# Reading a Nanobody Interface, Mutant by Mutant

The surface at issue is a patch of mixed character: a β-strand offering backbone hydrogen-bonding groups and both charged and small apolar side chains, with aromatic residues from other strands nearby. It belongs to the gamma-butyrobetaine hydroxylase-like N-terminal domain-containing protein from Planctopirus. The binder is a nanobody, which meets the patch with its three loops, CDR1, CDR2 and CDR3.

All structures and binding outcomes here were computed, not measured.

Target sequence: MEALSLERVANTGETLELVWADGLVQHITWSDLRRKCPCAVCQVEREKPTPVEPLKPASLLAVIDRAETLPIKPTSFRAVGNYAYAISFSDGHSSGIYSLSTLRQIGN

Starting nanobody: QVQLVESGGGLVQAGGSLRLSCAASGRDSLLLTMGWFRQAPGKEREFVAAIAAVFDRTYYADSVKGRFTISRDNAKNTVYLQMNSLKPEDTAVYYCAASSAWYRDYYRPERYEYWGQGTQVTVSS

Residues are numbered sequentially along each chain. In the starting model, CDR3 ran beside target residues Leu6 to Asn11: binder Trp102 and Arg104 both met target Glu7, and Arg104 formed a salt bridge with it. CDR1 and CDR2 covered target Phe77 and its neighbors. This design was the first current lead.

## 1. CDR1 and CDR3

The replacements were p.Leu30Ile + p.Ser100Lys + p.Ala101Leu + p.Tyr103Met. Leu30 had touched target Pro74, Ser76 and Phe77; Ser100 had hydrogen-bonded to target Asn11 through both backbone and side chain; Ala101 had met target Ala10, and Tyr103 target Arg8.

According to the prediction, this mutant bound the target far worse than the current lead, which stayed in place. The model could not place the new residues reliably. Leucine is much bulkier than alanine, so crowding at position 101 may have contributed.

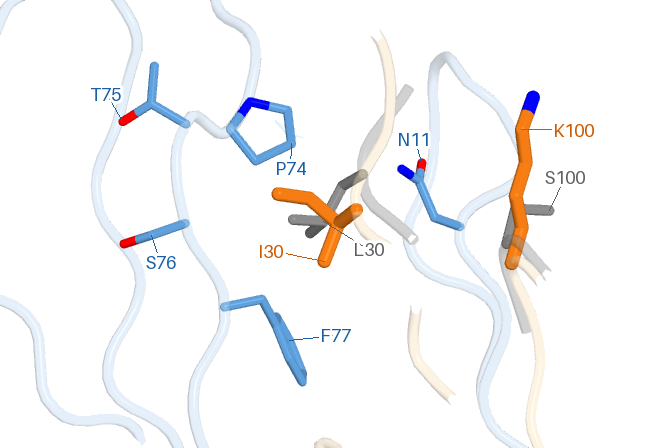
Close-up of p.Leu30Ile and p.Ser100Lys, with old side chains in gray, new ones in orange and target residues Asn11, Pro74, Thr75, Ser76 and Phe77 in blue. In every panel, a dashed line is a polar contact in that particular model; the text counts only contacts that most of the models share.

## 2. CDR2 and CDR3

The replacements were p.Ala53His + p.Ala101Ile. Ala53 had touched target Phe77 and shared a backbone-to-backbone hydrogen bond with target Ala79; Ala101 had rested against target Ala10.

Honestly, the mutant looked like a large step backward in the prediction, and the lead was kept. No trustworthy new contacts emerged. Both newcomers are considerably larger than alanine, so poor fit is a reasonable guess, though the two effects cannot be separated.

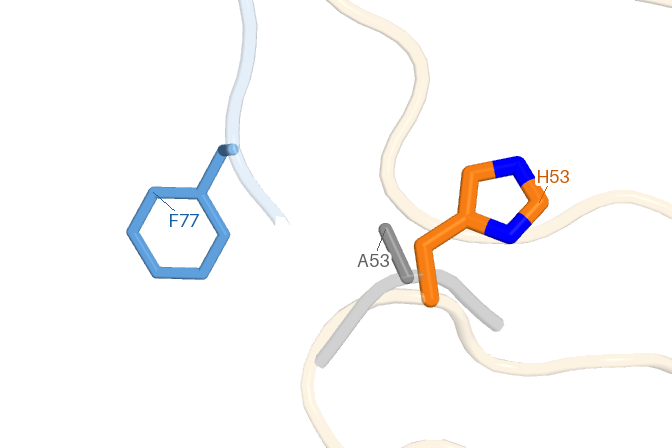
Close-up of p.Ala53His beside target Phe77.

## 3. The start of CDR1

The replacements were p.Asp28Tyr + p.Ser29Asn. Asp28 had formed a salt bridge with target Lys73, while Ser29 had made no lasting contact.

With the current lead as the baseline, the pair was predicted to lower affinity for the target severely. The lead did not change. The new arrangement was too uncertain to interpret, but tyrosine is far bulkier than aspartate and may have fitted poorly.

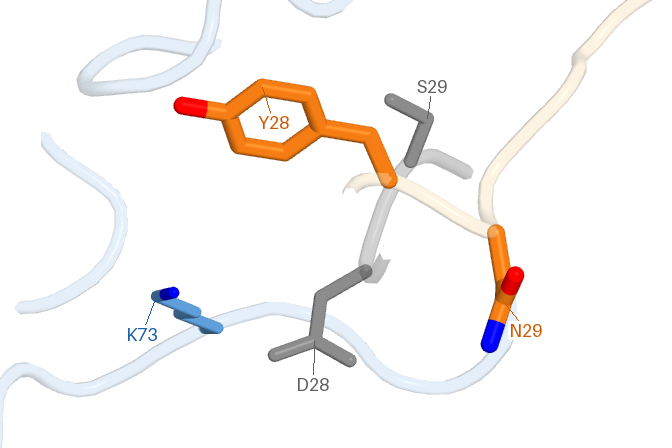
Close-up of p.Asp28Tyr and p.Ser29Asn near target Lys73.

## 4. CDR1 and CDR3 again

The replacements were p.Asp28Asn + p.Ser100Thr. Asp28 had its salt bridge with target Lys73, and Ser100 its backbone and side-chain hydrogen bonds with target Asn11.

The variant was expected to bind about on par with the current lead, so it was not carried forward. Asn28 kept only a glancing contact with target Lys73. Thr100 retained both hydrogen bonds and also touched target Asn11, while binder Trp102 gained contact with target Arg8. Threonine keeps serine's hydroxyl, which probably explains the preserved bonding.

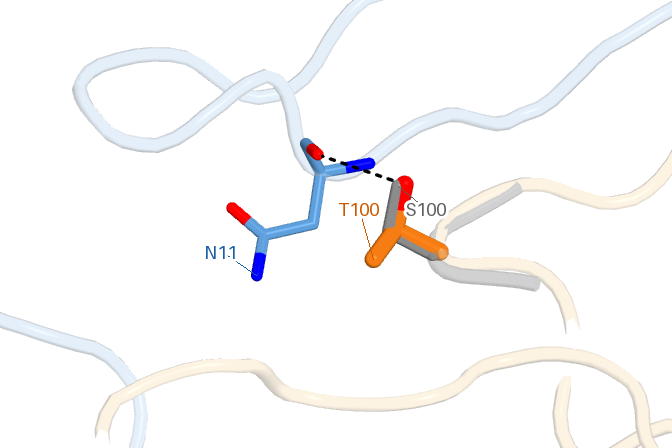
Close-up of p.Ser100Thr beside target Asn11.

## 5. Two CDR3 positions

The replacements were p.Ser100Thr + p.Tyr103Trp. Ser100 had hydrogen-bonded to target Asn11, and Tyr103 had lain against target Arg8.

Within the binder, this change was predicted to leave affinity for the target essentially unaltered, and the lead stayed. Thr100 kept both hydrogen bonds, and Trp103 still met target Arg8. Tryptophan is also a large aromatic residue, which likely let it stand in for tyrosine here.

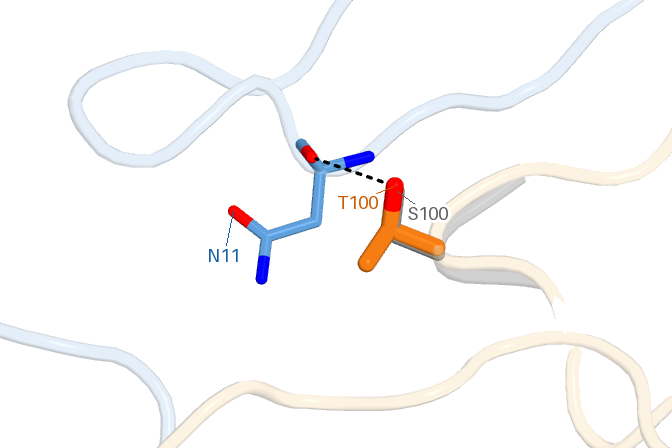
Close-up of p.Ser100Thr beside target Asn11.

## 6. All three loops

The replacements were p.Ser29Gly + p.Leu30Ile + p.Ala53Gly + p.Arg104His. Ser29 had no lasting contact. Leu30 had touched target Pro74, Ser76 and Phe77; Ala53 had met target Phe77 and bonded to Ala79 through the backbone. Arg104 had its salt bridge with target Glu7, a backbone bond to the same residue and a side-chain hydrogen bond to the backbone of target Leu6.

The variant, modelled in complex with the target, was seemingly a much weaker binder, so the lead stood. Its new contacts could not be resolved. Histidine is mostly uncharged at neutral pH, so a weakened attraction to target Glu7 may be part of the cause.

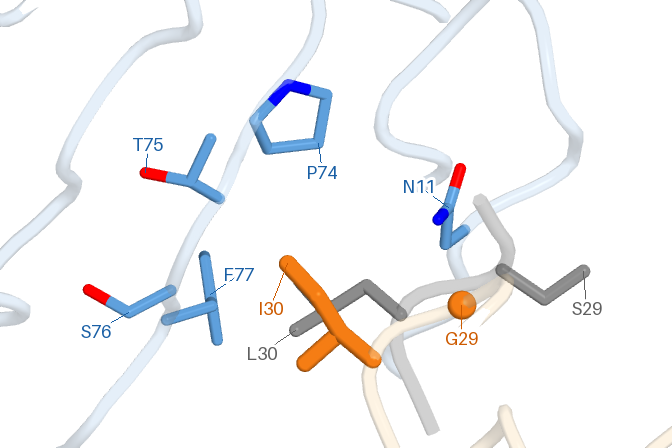
Close-up of p.Leu30Ile and p.Ser29Gly, with target residues Asn11, Pro74, Thr75, Ser76 and Phe77.

## 7. Four positions, three loops

The replacements were p.Leu30Asn + p.Arg57Tyr + p.Ser100Tyr + p.Tyr103Trp. Leu30 had covered target Pro74, Ser76 and Phe77; Arg57 had no lasting contact; Ser100 had bonded to target Asn11, and Tyr103 had met target Arg8.

The mutant was predicted to show far weaker binding than the current lead, which remained. The model gave no dependable view of the new side chains. Asn30 put a polar group where an apolar one had faced target Pro74 and Phe77, a plausible but unisolated cost.

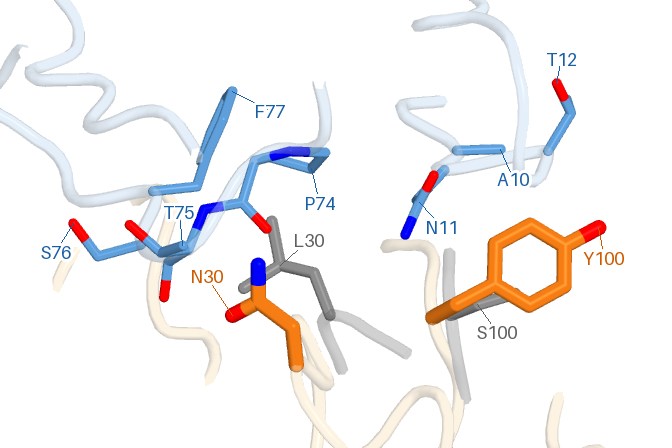
Close-up of p.Leu30Asn and p.Ser100Tyr, laid onto the earlier design's pose, with target residues Ala10, Asn11, Thr12, Pro74, Thr75, Ser76 and Phe77.

## 8. Two apolar positions

The replacements were p.Val54Ile + p.Ala101Met. Val54 had touched target Val9 and Tyr85, and its backbone had hydrogen-bonded to Tyr85; Ala101 had met target Ala10.

According to the prediction, the mutant bound much worse than the current lead, and the lead was retained. Neither new residue could be positioned with confidence. Both replacements add bulk while staying apolar, so crowding is a possible reason.

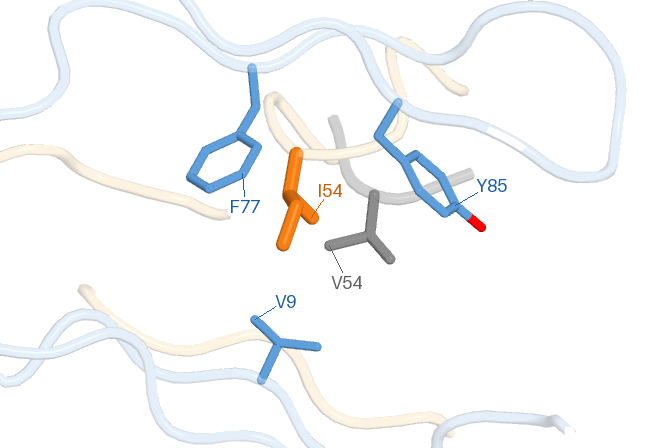
Close-up of p.Val54Ile, with target residues Val9, Phe77 and Tyr85.

## 9. CDR2 and CDR3, four positions

The replacements were p.Ala53Trp + p.Arg57Asn + p.Ser100Tyr + p.Ala101Gln. Ala53 had met target Phe77 and bonded to Ala79; Arg57 had no lasting contact; Ser100 had bonded to target Asn11, and Ala101 had touched target Ala10.

Honestly, this looked like another large step backward in the prediction. The lead was unchanged. The interface could not be modelled securely. Three small residues had become much larger ones, which may have been hard to accommodate.

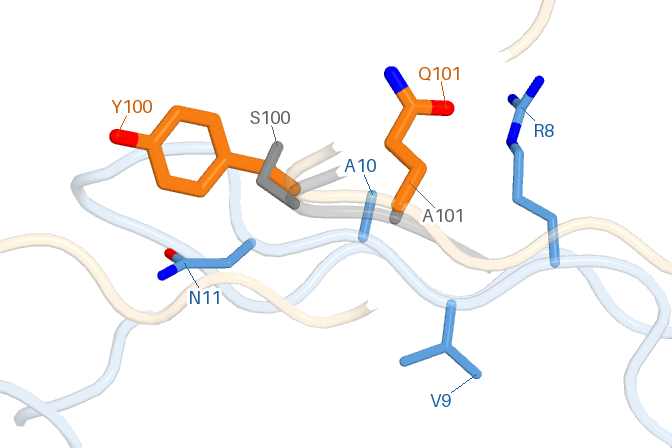
Close-up of p.Ser100Tyr and p.Ala101Gln, with target residues Arg8, Val9, Ala10 and Asn11.

## 10. One residue at each edge

The replacements were p.Leu32Asp + p.Arg104Ile. Leu32 had touched target Val9, Ala10 and Phe77; Arg104 had its salt bridge with target Glu7 and its hydrogen bonds to Leu6 and Glu7.

Against the current lead, the pair was predicted to lower affinity drastically, so it was set aside. The new contacts were unclear. Isoleucine has no charge with which to keep the salt bridge, a likely loss, although Asp32 may have done harm too.

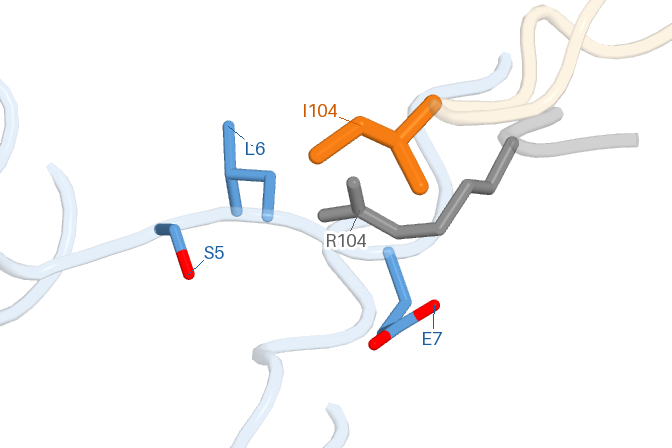
Close-up of p.Arg104Ile, with target residues Ser5, Leu6 and Glu7.

## 11. CDR2 and CDR3, another four

The replacements were p.Ala53Val + p.Asp56Tyr + p.Ser100Ala + p.Arg104Pro. Ala53 had met target Phe77 and bonded to Ala79; Asp56 had only brushed Ala79; Ser100 had bonded to target Asn11, and Arg104 to target Leu6 and Glu7.

The variant was expected to bind far more weakly than the current lead, which kept its place. Its pose was not reliable enough to read. Proline cannot supply arginine's positive charge, so the lost salt bridge probably mattered, but the other three changes cloud the picture.

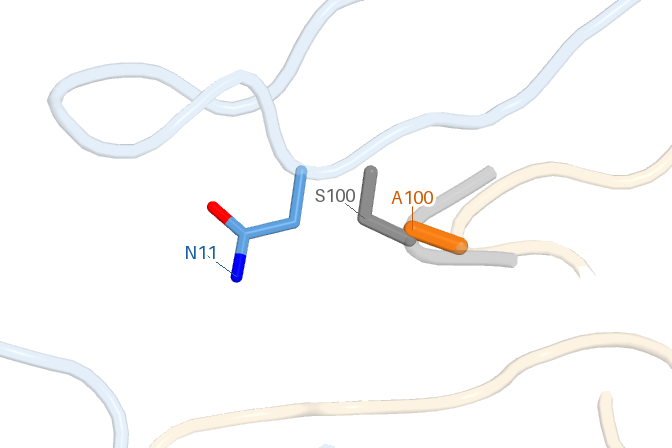
Close-up of p.Ser100Ala beside target Asn11.

## 12. Positions 100 and 102

The replacements were p.Ser100Leu + p.Trp102Tyr. Ser100 had hydrogen-bonded to target Asn11; Trp102 had touched target Glu7 and shared a backbone-to-backbone hydrogen bond with target Val9.

Within the binder, this change was predicted to decrease affinity for the target greatly, and the lead stayed. No dependable contacts replaced the old ones. Leucine's side chain cannot hydrogen-bond, so the tie to target Asn11 was probably weakened.

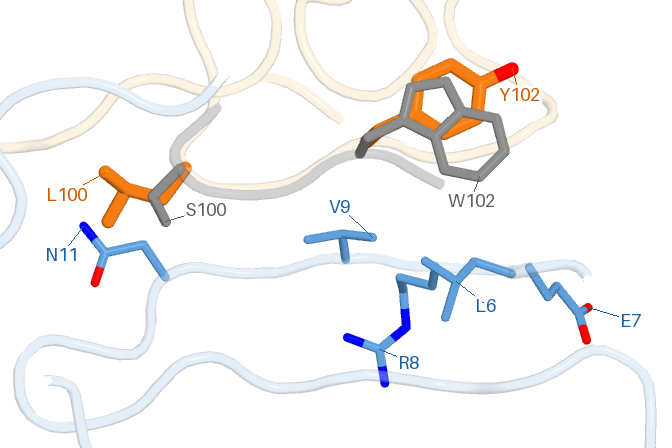
Close-up of p.Ser100Leu and p.Trp102Tyr, with target residues Leu6, Glu7, Arg8, Val9 and Asn11.

## 13. Positions 56 and 102

The replacements were p.Asp56Tyr + p.Trp102Tyr. Asp56 had only brushed target Ala79, whereas Trp102 had touched target Glu7 and bonded to Val9 through the backbone.

The mutant, modelled with the target, was seemingly a much weaker binder, and the lead was kept. The new side chains had no settled position. Tyrosine offers less aromatic surface than tryptophan, which may have cost contact at 102; Tyr56 could also be responsible.

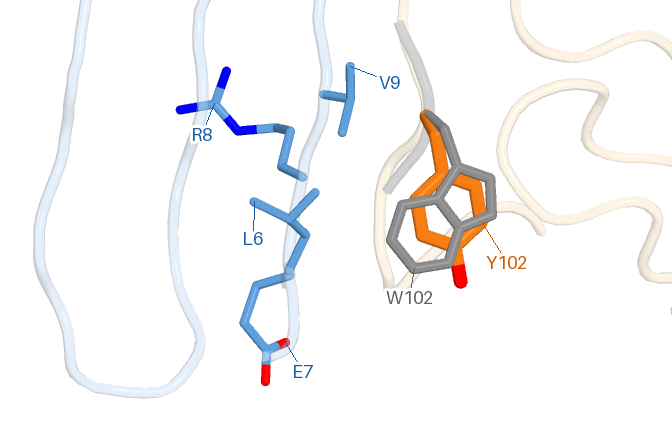
Close-up of p.Trp102Tyr, with target residues Leu6, Glu7, Arg8 and Val9.

## 14. Two quiet CDR2 positions

The replacements were p.Ala52Ser + p.Arg57Tyr. Neither old residue had made a lasting contact with the target.

The mutant was predicted to bind better than the current lead, and it became the new lead. Ser52 and Tyr57 made no lasting contact either, so the contacts do not explain the gain.

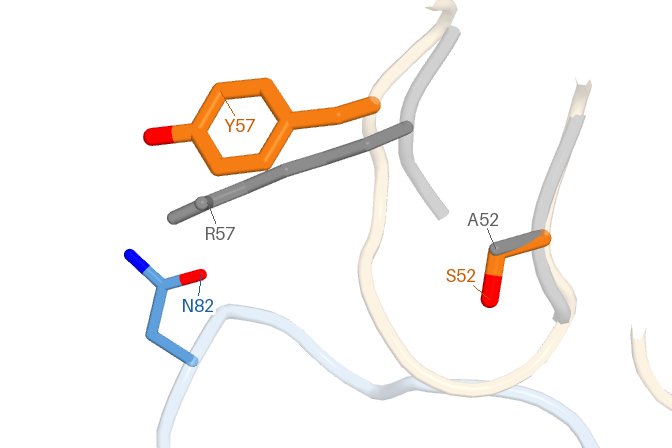
Close-up of p.Arg57Tyr and p.Ala52Ser, with target residue Asn82.

## 15. CDR2 and CDR3 on the new lead

The replacements were p.Val54Ala + p.Phe55Gly + p.Tyr103Trp + p.Arg104Tyr. Val54 had touched target Val9 and Tyr85 and bonded to Tyr85; Phe55 had grazed Leu6 and Ala79; Tyr103 had met target Arg8. Arg104 had bonded to target Leu6 and formed its salt bridge with Glu7.

Honestly, the prediction showed a large step backward, so the lead from mutant 14 stood. The binder settled in a different pose: Ala54 met target Arg8, Trp103 met Ser76, and Tyr104 touched and backbone-bonded to Thr75. Tyrosine lacks arginine's positive charge, so losing the salt bridge may have helped dislodge the original arrangement.

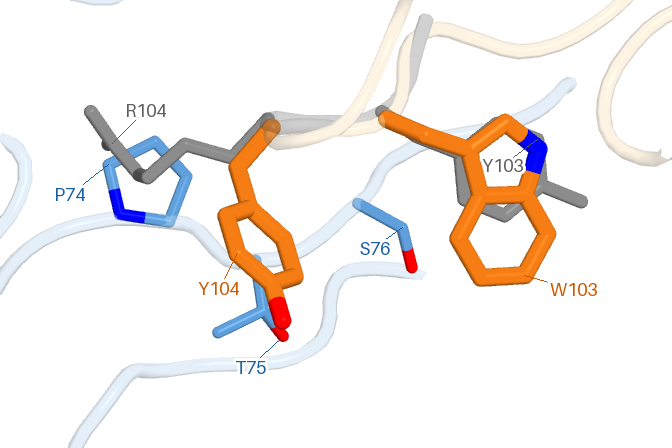
Close-up of p.Arg104Tyr and p.Tyr103Trp, with the old binder laid onto the new pose and target residues Pro74, Thr75 and Ser76.

## 16. Four contact positions

The replacements were p.Ala53Trp + p.Val54Ile + p.Ser100Leu + p.Trp102Tyr. Ala53 had met target Phe77 and bonded to Ala79; Val54 had touched Val9 and Tyr85; Ser100 had bonded to Asn11, and Trp102 had met Glu7 and bonded to Val9.

With the current lead as the baseline, affinity was predicted to fall sharply, and the lead did not change. The modelled interface was too uncertain for new contacts to be assigned. Trp53 is far larger than alanine and may have crowded the site, but four simultaneous changes leave the cause open.

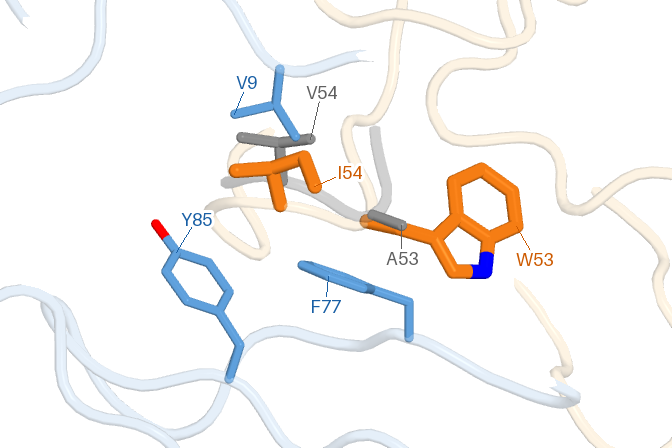
Close-up of p.Val54Ile and p.Ala53Trp, with target residues Val9, Phe77 and Tyr85.

## 17. CDR1 and CDR2

The replacements were p.Ser29Ile + p.Ala53Thr + p.Phe55Pro + p.Tyr57Arg. Ser29 and Tyr57 had made no lasting contact; Ala53 had met target Phe77 and bonded to Ala79; Phe55 had grazed Leu6 and Ala79.

The variant was predicted to bind better than the current lead and replaced it. The pose shifted. Thr53 only grazed target Phe77, but Pro55 now met Tyr85, binder Leu31 met Asn11, Val54 reached Phe77, and Asp56 bonded to Phe77 through the backbone. Binder Leu30 lost its contacts with Pro74 and Ser76 and its backbone bond to Asn11. The apolar contact between Pro55 and target Tyr85 may have helped, but no single replacement can claim the gain.

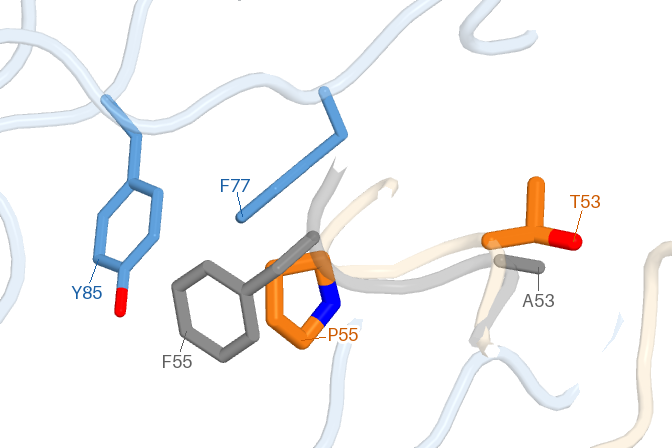
Close-up of p.Ala53Thr and p.Phe55Pro, with the old binder laid onto the new pose and target residues Phe77 and Tyr85.

## The overall best design

Mutant 17 finished as the best design, predicted to bind far better than the starting nanobody. It differs from the start by p.Ser29Ile + p.Ala52Ser + p.Ala53Thr + p.Phe55Pro; position 57 is arginine again. Confidence in its modelled interface is moderate.

Final nanobody: QVQLVESGGGLVQAGGSLRLSCAASGRDILLLTMGWFRQAPGKEREFVAAISTVPDRTYYADSVKGRFTISRDNAKNTVYLQMNSLKPEDTAVYYCAASSAWYRDYYRPERYEYWGQGTQVTVSS

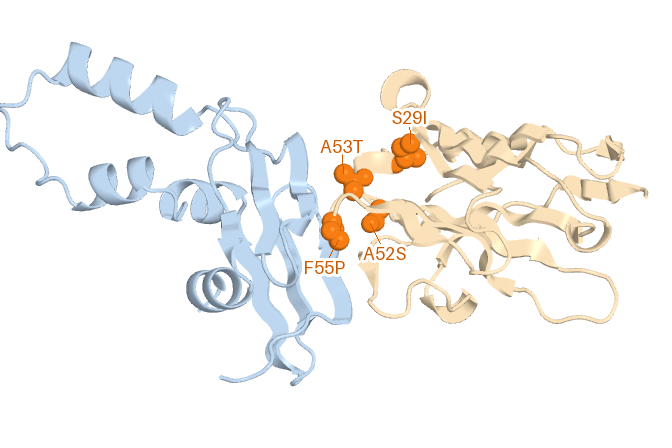
The whole final complex, with the target in pale blue, the binder in pale orange and the side chains that differ from the start as orange spheres.

## What this target wants from a binder

The predictions favor a CDR3 that holds the target strand from Glu7 to Ala10. Position 104 wants arginine, whose positive charge suits target Glu7: histidine, isoleucine, proline and tyrosine all appeared in much weaker mutants, though always with other changes. Position 102 favors tryptophan, since tyrosine failed in all three of its combinations. Position 103 wants a large aromatic beside target Arg8; tyrosine is the safe choice, and tryptophan was tolerated once.

Position 101 is best kept as small alanine, because leucine, isoleucine, methionine and glutamine all came with heavy predicted losses. At position 100, serine or threonine is the cautious choice; the lysine, tyrosine, leucine and alanine mutants all fared badly, again in company.

In CDR2, the predictions favor valine at 54, proline at 55 to meet target Tyr85, and aspartate at 56, where tyrosine failed twice. Position 53 resists a simple size rule: threonine worked in the shifted pose, while glycine, valine, histidine and tryptophan sat in poor combinations. In CDR1, leucines at 30 and 32 are best left alone, and Leu31 touches target Asn11 in the final model. The salt bridge from Asp28 to target Lys73 seems dispensable, since asparagine there cost nothing noticeable alongside Ser100Thr.

Above all, avoid bulk at position 101, loss of charge at 104, and changing several contact residues at once. Positions without direct contacts still deserve testing, as mutant 14 showed.